Substitutions in a nanobody against a small secreted Lasiosphaeriaceae protein

Target, a small secreted protein from Lasiosphaeriaceae, or possibly one domain of it: MFLNPAIVAAFTLASSTFASLTTAADPDQLAKRFDGTCRIIKDSLWHYIVTIPGDGHPGCGGALLDNIRGTGYQPQNWGAGPLSNGGCETSFALPAGSADAVNRGFQAAFGGTAGC

Starting nanobody binder, numbered sequentially along the chain: QVQLVESGGGVVQPGRSLRLSCAASGSTSSIDAMGWYRQAPGKQRELVASIIVRFDTKNYADSVKGRFTISRDNSKNTMYLQMNSLKPEDTAVYYCYAVTFRRTGGGGFEEEYYWGQGTQVTVSS

Predicted complex (target, then binder):
């Protein structure tokens, strides 16, 4: 299913094809980028507080959690809740030195960076 | 700008309890985390317990799990450490701390730590 893509036989493009065979989340949607913020309290574990802007993506925090797990880490003490601007804030603990995994999970989930 | 004042330390016999308090003042609404470190003579300081304020997420050192409980009373901007079943190994100066974050010019955040003066806990027979 998928409502977005192909739709429309769109356009043209002999020339300016957008090679869009599009969907998705259509191709333009795949190019979208949702940057967050990252605060880290570095102790024997690293405790992250990550914000995810706007609710234009599936699941507050769940997508991030799943994608961090995809890097091989298991987040501990997970918390998540909405922000007044429609975004989401999450917190969790990972081993020291894990910031790159958080950034990769964020990129996989949302296309941008958490900035950790 | 956060100021922290600890209280509740003292000398107790093994097996007894103490409750430490940490009263925060100043820009307390910006505090993202609080906790307790301790340092025994000749040792490096170690984390005892911490709490992430928004989600009340609590973390403990293995050596104190099941005996110590961290908590906060938001209405008084005060954090507590309930210390039960105290052992001689718990003898240390206990420091409360708070963490805030400041935006940097590069778009990120830098953590700022605030520390109390320390309160002595001595567990001896």
């Amino acid at each position: 299913m998928f409502l977005n893509p192909a739709i429309v036989a769109a356009f043209t493009l002999a020339s300016s094809t957008f090679a869009s065979l599009t969907t998705a989340a259509d191709p333009d949607q795949l190019a979208k980028r949702f940057d967050g913020t990252c605060r880290i309290i570095k102790d024997s574990l690293w405790h992250y507080i990550v914000t995810i802007p706007g609710d234009g993506h599936p699941g507050c925090g769940g997508a991030l959690l799943d994608n961090i797990r995809g890097t091989g880490y298991q987040p501990q003490n997970w918390g998540a809740g909405p922000l007044s601007n429609g975004g989401c804030e999450t917190s969790f603990a990972l081993p020291a030195g894990s910031a790159d995994a958080v950034n990769r999970g964020f990129q996989a989930a949302f296309g941008g960076t958490a900035g950790c | 700008q956060v100021q922290l004042v600890e209280s509740g330390g003292g000398v107790v016999q093994p097996g007894r309890s103490l409750r430490l308090s940490c009263a925060a003042s100043g820009s307390t609404s910006s505090i993202d985390a609080m906790g307790w470190y301790r340092q025994a003579p000749g040792k490096q300081r170690e984390l005892v317990a911490s709490i992430i304020v928004r989600f009340d997420t609590k973390n403990y050192a293995d050596s104190v799990k099941g005996r110590f409980t961290i908590s906060r009373d938001n209405s008084k901007n005060t954090m507590y450490l309930q210390m039960n079943s105290l052992k001689p190994e718990d003898t240390a100066v206990y420091y409360c701390y708070a963490v805030t974050f400041r935006r940097t010019g590069g778009g990120g955040f830098e953590e700022e730590y605030y520390w109390g003066q320390g309160t002595q806990v001595t567990v001896s027979s």

Every structure and binding outcome described here is a computational prediction, not a measurement.

Step 1. What is the effect on affinity of threonine in place of the binder's Val99, in CDR3? Result: Predicted affinity falls sharply. Valine rests against the target's Ile41, whereas the threonine variant cannot be reliably placed on the target. Threonine has much the same shape but trades a methyl for a hydroxyl, which suggests that this contact needs to be nonpolar. The starting sequence remains the working design.

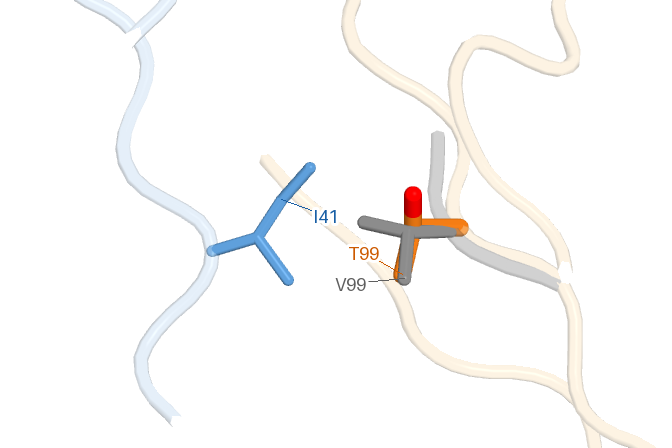
Threonine (orange) in place of Val99 (gray), overlaid on the earlier pose, with the target's Ile41 in blue. Throughout, dashed lines are the polar contacts of just the one model drawn; a bond that most other predictions lack is treated as absent in the text.

Step 2. Is alanine in place of the binder's Gly105, in CDR3, favourable or unfavourable for binding? Result: Favourable, the prediction says. Neither residue makes a lasting contact with the target, so the contacts do not explain the gain. Alanine may restrain a flexible, glycine-rich stretch of the loop. Ala105 joins the working design.

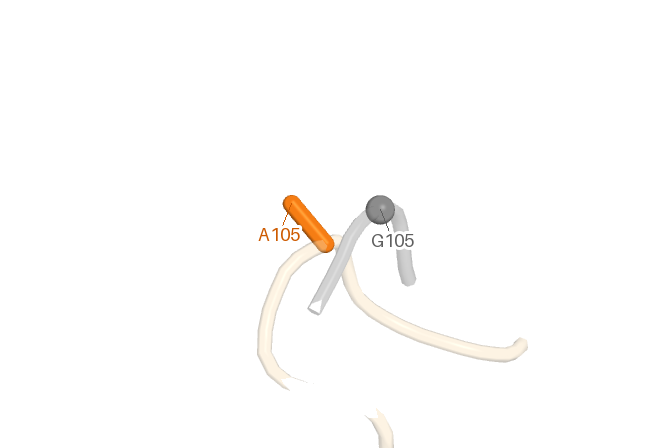
Alanine in place of Gly105, with no target residue near enough to be drawn.

Step 3. Is the variant with leucine in place of Phe55, in CDR2, worse at binding than the working design? Result: Yes, it is predicted to be far worse. The phenylalanine lies across the target's Gly79, Ala80, Glu89, Thr90 and Ser91, all on strands. With the smaller, branched leucine, no dependable binding arrangement emerges for this sequence, leaving no new contacts to compare. Phe55 stays.

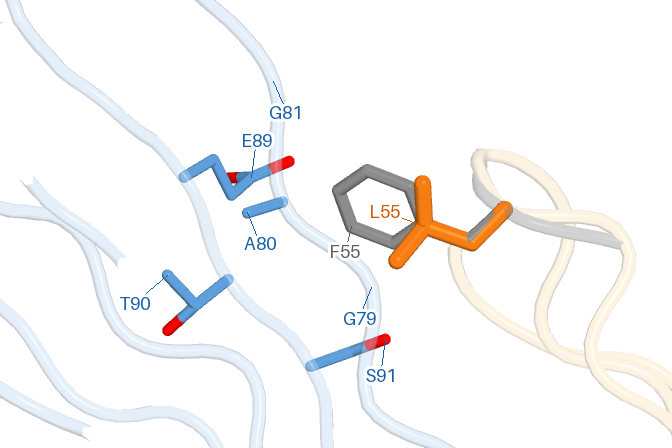
Leucine in place of Phe55, overlaid on the earlier pose, with the target's Gly79 to Gly81 and Glu89 to Ser91.

Step 4. Does threonine in place of Ala33, in CDR1, make the nanobody a better binder? Result: No, a much worse one in the model. The alanine only grazes the target's Ile41, and the variant's position on the target is uncertain. A larger, partly polar side chain may be hard to fit beside that isoleucine. Ala33 is kept.

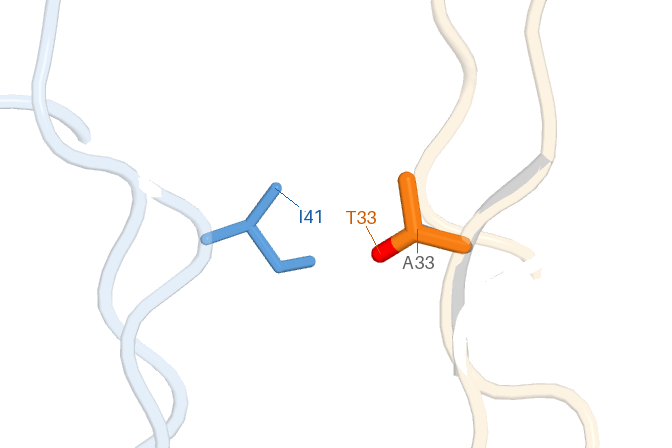
Threonine in place of Ala33, overlaid on the earlier pose, with the target's Ile41.

Step 5. Would histidine in place of Ile52, in CDR2, leave the nanobody binding any differently? Result: Yes, it is expected to bind much more weakly. The isoleucine lightly meets the target's Ile41, His47, Ile49 and Ser91, and the histidine variant yields no trustworthy complex. A flat, polar ring is probably a poor match for a space bordered by two target isoleucines. The substitution is dropped.

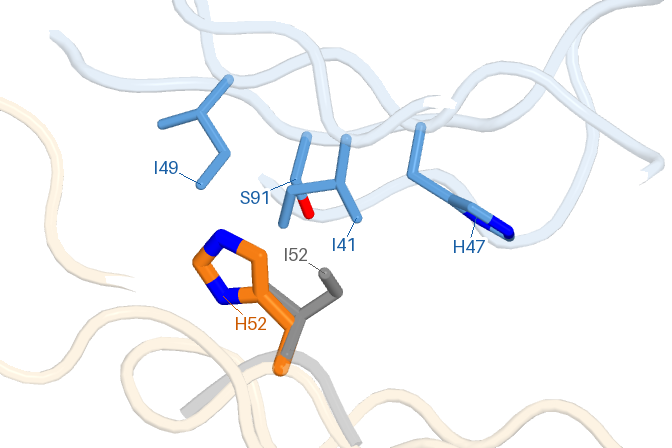
Histidine in place of Ile52, overlaid on the earlier pose, with the target's Ile41, His47, Ile49 and Ser91.

Step 6. How is binding affected by tyrosine in place of the binder's Phe55? Result: Very negatively, as computed. Phenylalanine covers the target's strand surface around Ala80 and Thr90, but the tyrosine variant has no convincing fit. The only addition is a hydroxyl at the tip of the ring, which may lack room or a hydrogen-bond partner. The working design is unchanged.

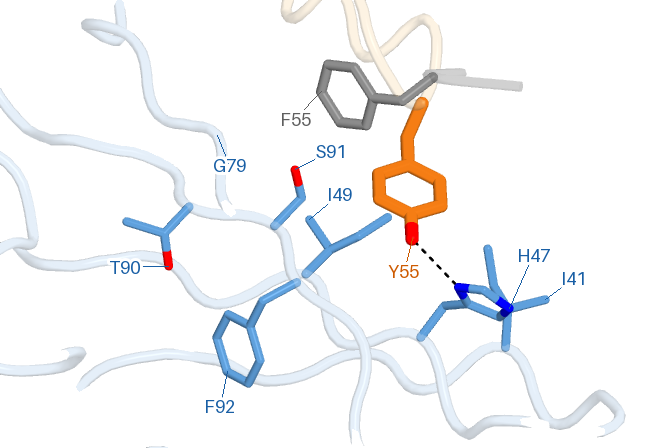
Tyrosine in place of Phe55, with the target's Ile41, His47, Ile49, Gly79, Thr90, Ser91 and Phe92.

Step 7. What does valine in place of Glu111, in CDR3, do to affinity? Result: Predicted affinity increases. The glutamate brushes the target's Ile40 and Lys42 without forming a salt bridge, and valine brushes only Ile40. No contact is gained, so the cause is unclear, though a nonpolar side chain may be a better neighbour for Ile40. Val111 is carried forward alongside Ala105.

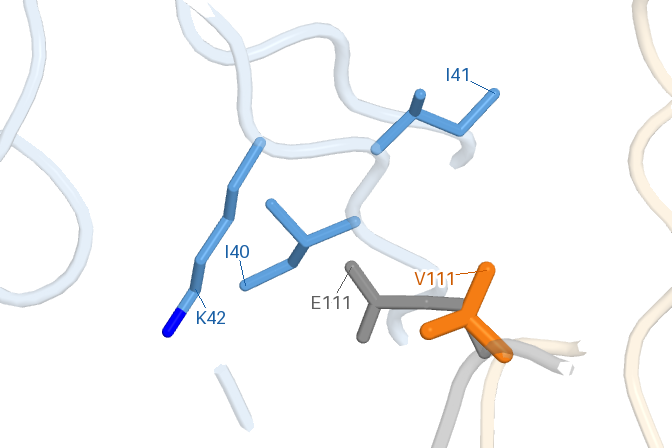
Valine in place of Glu111, with the target's Ile40, Ile41 and Lys42.

Step 8. Is leucine in place of Phe101, in CDR3, favourable or unfavourable? Result: Strongly unfavourable for predicted binding. The phenylalanine presses against the target's strand at Arg39, Ile40 and Ile41, while the leucine variant cannot be positioned with any assurance. Leucine is also hydrophobic, so the ring's breadth and flatness probably matter here. Phe101 remains.

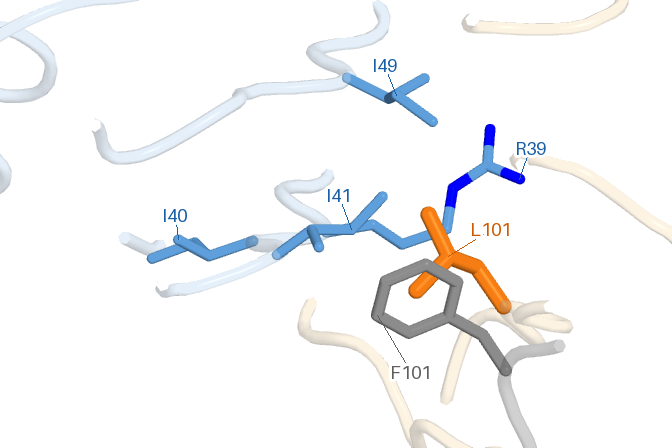
Leucine in place of Phe101, overlaid on the earlier pose, with the target's Arg39, Ile40, Ile41 and Ile49.

Step 9. Is the variant with arginine in place of Tyr113, in CDR3, a worse binder than the working design? Result: No, their predicted binding is comparable. Tyrosine skims the target's Ile41 and Lys42, whereas arginine hydrogen-bonds to the backbone of Lys42 and forms a salt bridge with Asp43. These bonds may only repay the cost of shedding water and fixing a flexible side chain in position. The working design keeps Tyr113.

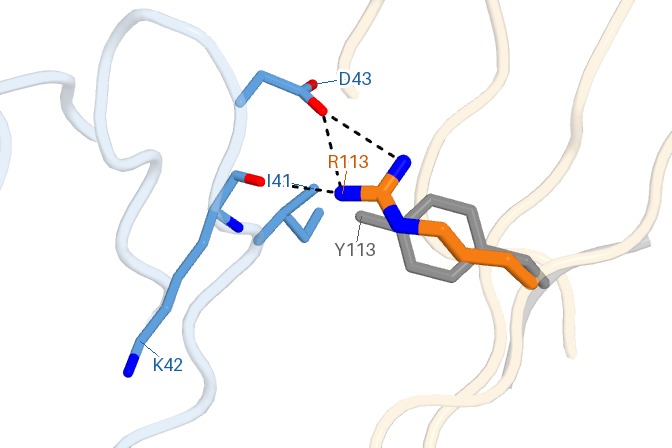
Arginine in place of Tyr113, with the target's Ile41, Lys42 and Asp43.

Step 10. Does lysine in place of Arg54, in CDR2, improve the binder? Result: No, the model makes it far worse. Like arginine, lysine hydrogen-bonds to the backbone of the target's Pro82 and forms a salt bridge with Glu89. Elsewhere, the binder's Asp32 loses its packing against the target's Ile49. That hardly explains so large a drop, and arginine's broader charged group may simply hold both partners better. Arg54 stays.

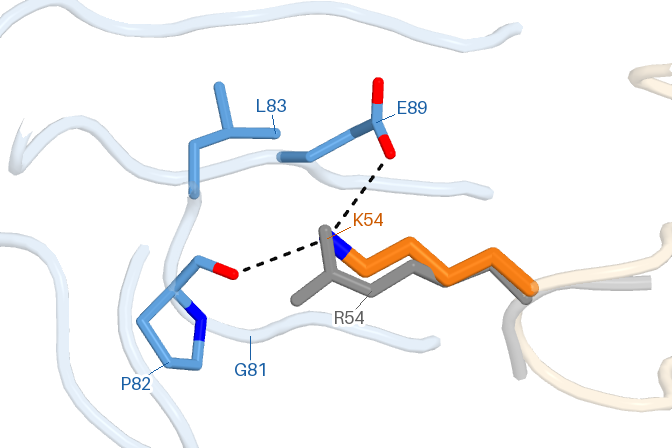
Lysine in place of Arg54, with the target's Gly81, Pro82, Leu83 and Glu89.

Step 11. Would the nanobody bind any differently with glutamate in place of Phe109, in CDR3? Result: Yes, far more weakly, by prediction. Phenylalanine sits against the target's Thr37 and Arg39. Glutamate keeps only the Arg39 contact and, despite its opposite charge, forms no salt bridge. This patch appears to favour a broad nonpolar face over charge pairing. Phe109 is retained.

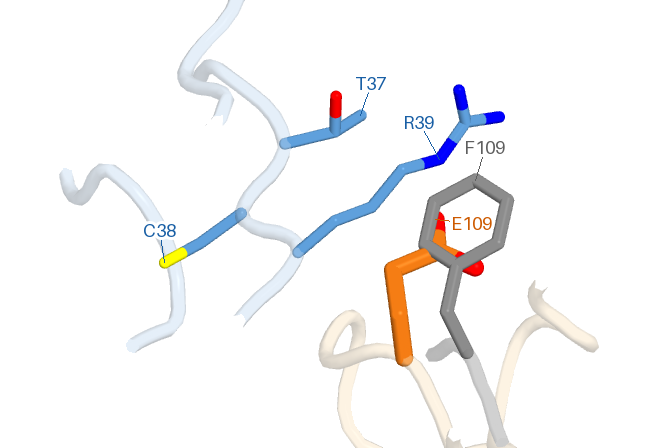
Glutamate in place of Phe109, with the target's Thr37, Cys38 and Arg39.

Step 12. How does methionine in place of the binder's Phe101 affect binding? Result: Predicted binding suffers badly. The ring's contacts with the target's Arg39, Ile40 and Ile41 give way to a complex too uncertain to interpret. Flexible methionine does no more to replace the ring than branched leucine did, strengthening the inference that this site needs an aromatic shape. The substitution is set aside.

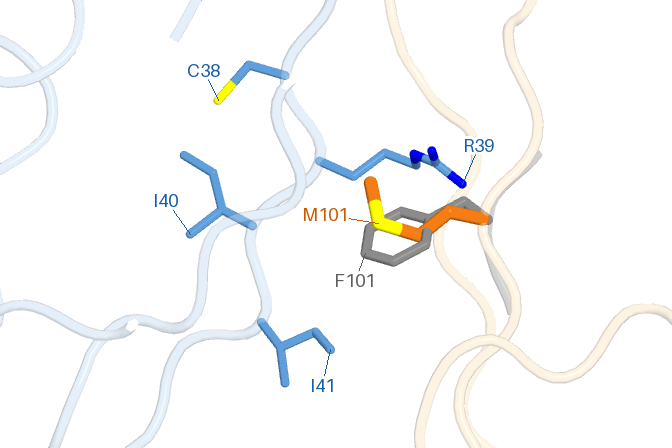
Methionine in place of Phe101, overlaid on the earlier pose, with the target's Cys38, Arg39, Ile40 and Ile41.

Step 13. What happens to affinity with isoleucine in place of the binder's Tyr113? Result: Computed affinity drops steeply. Tyrosine has only glancing contact with the target's Ile41 and Lys42, which does little to explain why the variant finds no reliable fit. Tyrosine and arginine are both long with polar ends, so the shorter isoleucine, branched near the backbone, may lack the reach or disturb the loop. Tyr113 stays.

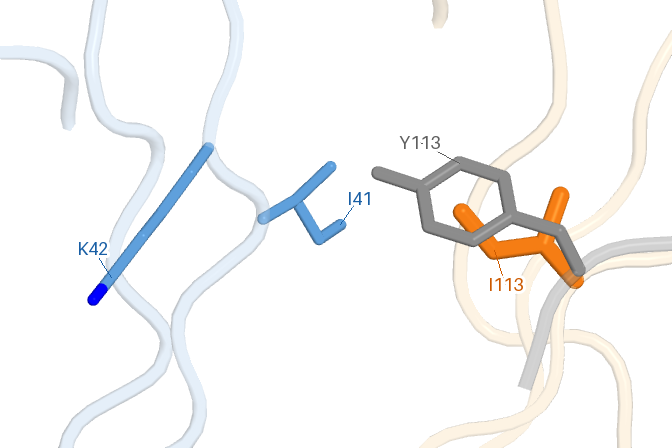
Isoleucine in place of Tyr113, overlaid on the earlier pose, with the target's Ile41 and Lys42.

Step 14. Is tyrosine in place of Phe55 favourable or unfavourable now that the binder carries Val111? Result: Strongly unfavourable in the prediction, as before. The phenylalanine now lies against the target's Gly81 as well as Gly79, Ala80 and Glu89 to Ser91, and the tyrosine variant again has no credible placement. The repeat supports the idea that the hydroxyl is unwelcome. Phe55 is kept.

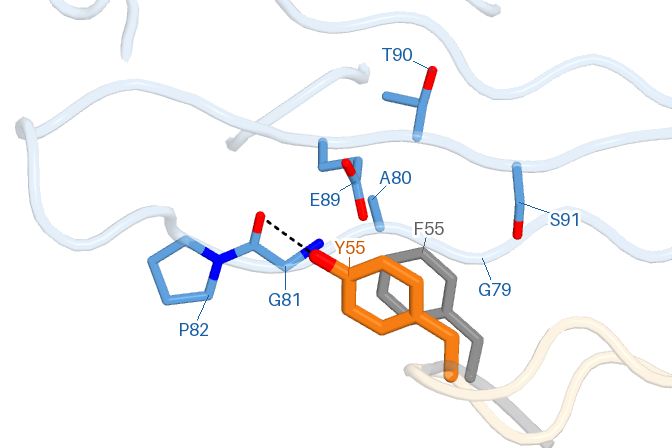
Tyrosine in place of Phe55, with the target's Gly79 to Pro82 and Glu89 to Ser91.

Step 15. With Val111 present, is the variant with leucine in place of Phe55 worse at binding than the working design? Result: No, the two are predicted to be about equal. Leucine keeps the contacts with the target's Ala80, Glu89, Thr90 and Ser91 but gives up Gly79 and Gly81. The binder's Ile52 now nestles against the target's Ile49 and Ser91, and its Thr57 hydrogen-bonds to Ser91, while its Asp32 loses the packing against Ile49.

These neighbours may compensate for the smaller side chain. Only Val111 distinguishes this variant from that of step 3, so tolerance of leucine seems to depend on the rest of the binder, though the contacts do not show how. With nothing gained overall, Phe55 remains.

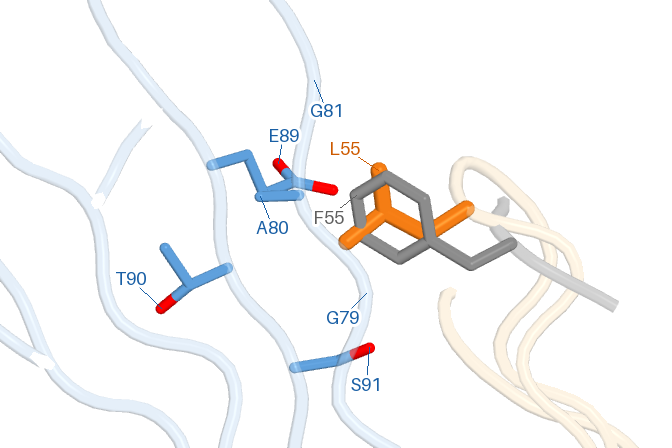
Leucine in place of Phe55, with the target's Gly79 to Gly81 and Glu89 to Ser91.

Step 16. Does aspartate in place of Ser50, in CDR2, make a better binder? Result: No, a far worse one, as modelled. Serine just reaches the target's His47, and the aspartate variant leaves the binding arrangement unresolved. There may be too little room or water here for a charged group. Ser50 is retained.

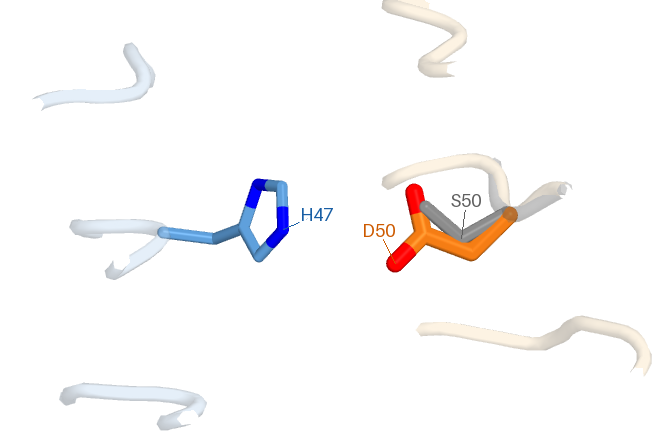
Aspartate in place of Ser50, overlaid on the earlier pose, with the target's His47.

Step 17. Would glutamate in place of the binder's Val99 change how it binds? Result: Yes, binding is expected to be much weaker. Valine makes a hydrophobic contact with the target's Ile41, and no dependable complex emerges with glutamate. Together with the threonine result, this suggests that polar groups, charged or not, are poorly tolerated here. Val99 stays.

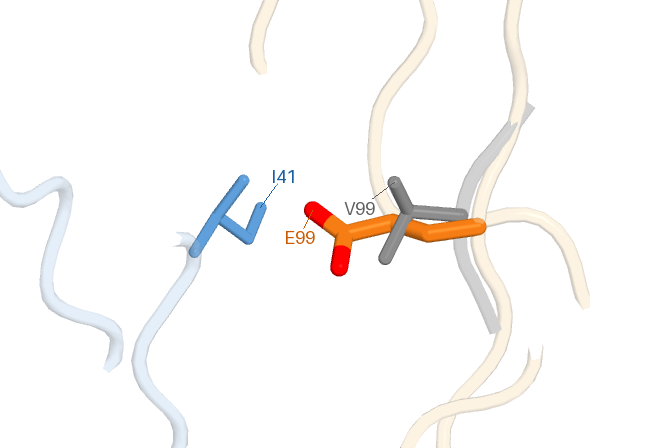
Glutamate in place of Val99, overlaid on the earlier pose, with the target's Ile41.

The best design overall has alanine in place of Gly105 and valine in place of Glu111. It is predicted to bind far better than the starting nanobody, with moderate confidence in the modelled interface.

Final sequence: QVQLVESGGGVVQPGRSLRLSCAASGSTSSIDAMGWYRQAPGKQRELVASIIVRFDTKNYADSVKGRFTISRDNSKNTMYLQMNSLKPEDTAVYYCYAVTFRRTAGGGFEVEYYWGQGTQVTVSS

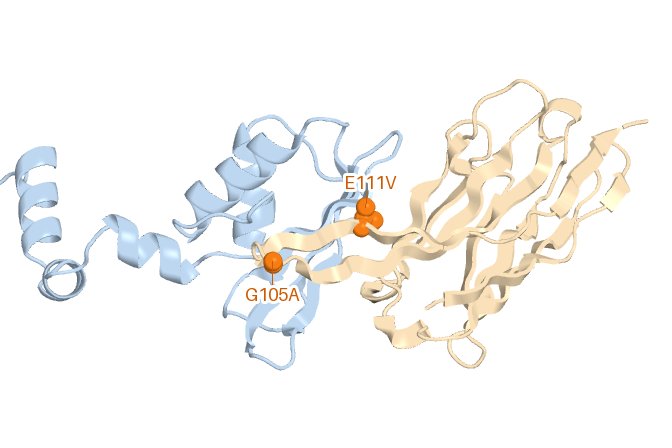
The final complex, with the target pale blue, the binder pale orange and the side chains of Ala105 and Val111 as orange spheres.

What does this target want from a binder? The predictions favour nonpolar cover along its strand from Thr37 to Ile41: from the binder, valine at 99 against Ile41, phenylalanine at 101 over Arg39 to Ile41, and phenylalanine at 109 on Thr37 and Arg39. On the target's strands around Ala80 and Thr90, they favour phenylalanine at 55, with leucine tolerated only alongside Val111. Next to it, arginine at 54 is preferred to lysine for holding the target's Glu89 and Pro82 backbone.

Other modelled contacts are untested by substitution. The binder's Asp32 pairs with the target's Arg39 and rests on Ile49, its Tyr37 and Leu47 meet the target's Asp43, and its Thr57, Lys58 backbone and Asn59 gather at the target's Asn77, with Asn59 also against His47.

The predictions argue against polar side chains at binder position 99, leucine or methionine at 101, glutamate at 109 and tyrosine at 55. Light contact is no licence to substitute freely: Ala33, Ser50 and Ile52 are favoured over the more polar replacements tried, and position 113 accepts tyrosine or arginine but not isoleucine. The predicted gains come from small nonpolar residues at 105 and 111, CDR3 positions that touch the target little or not at all.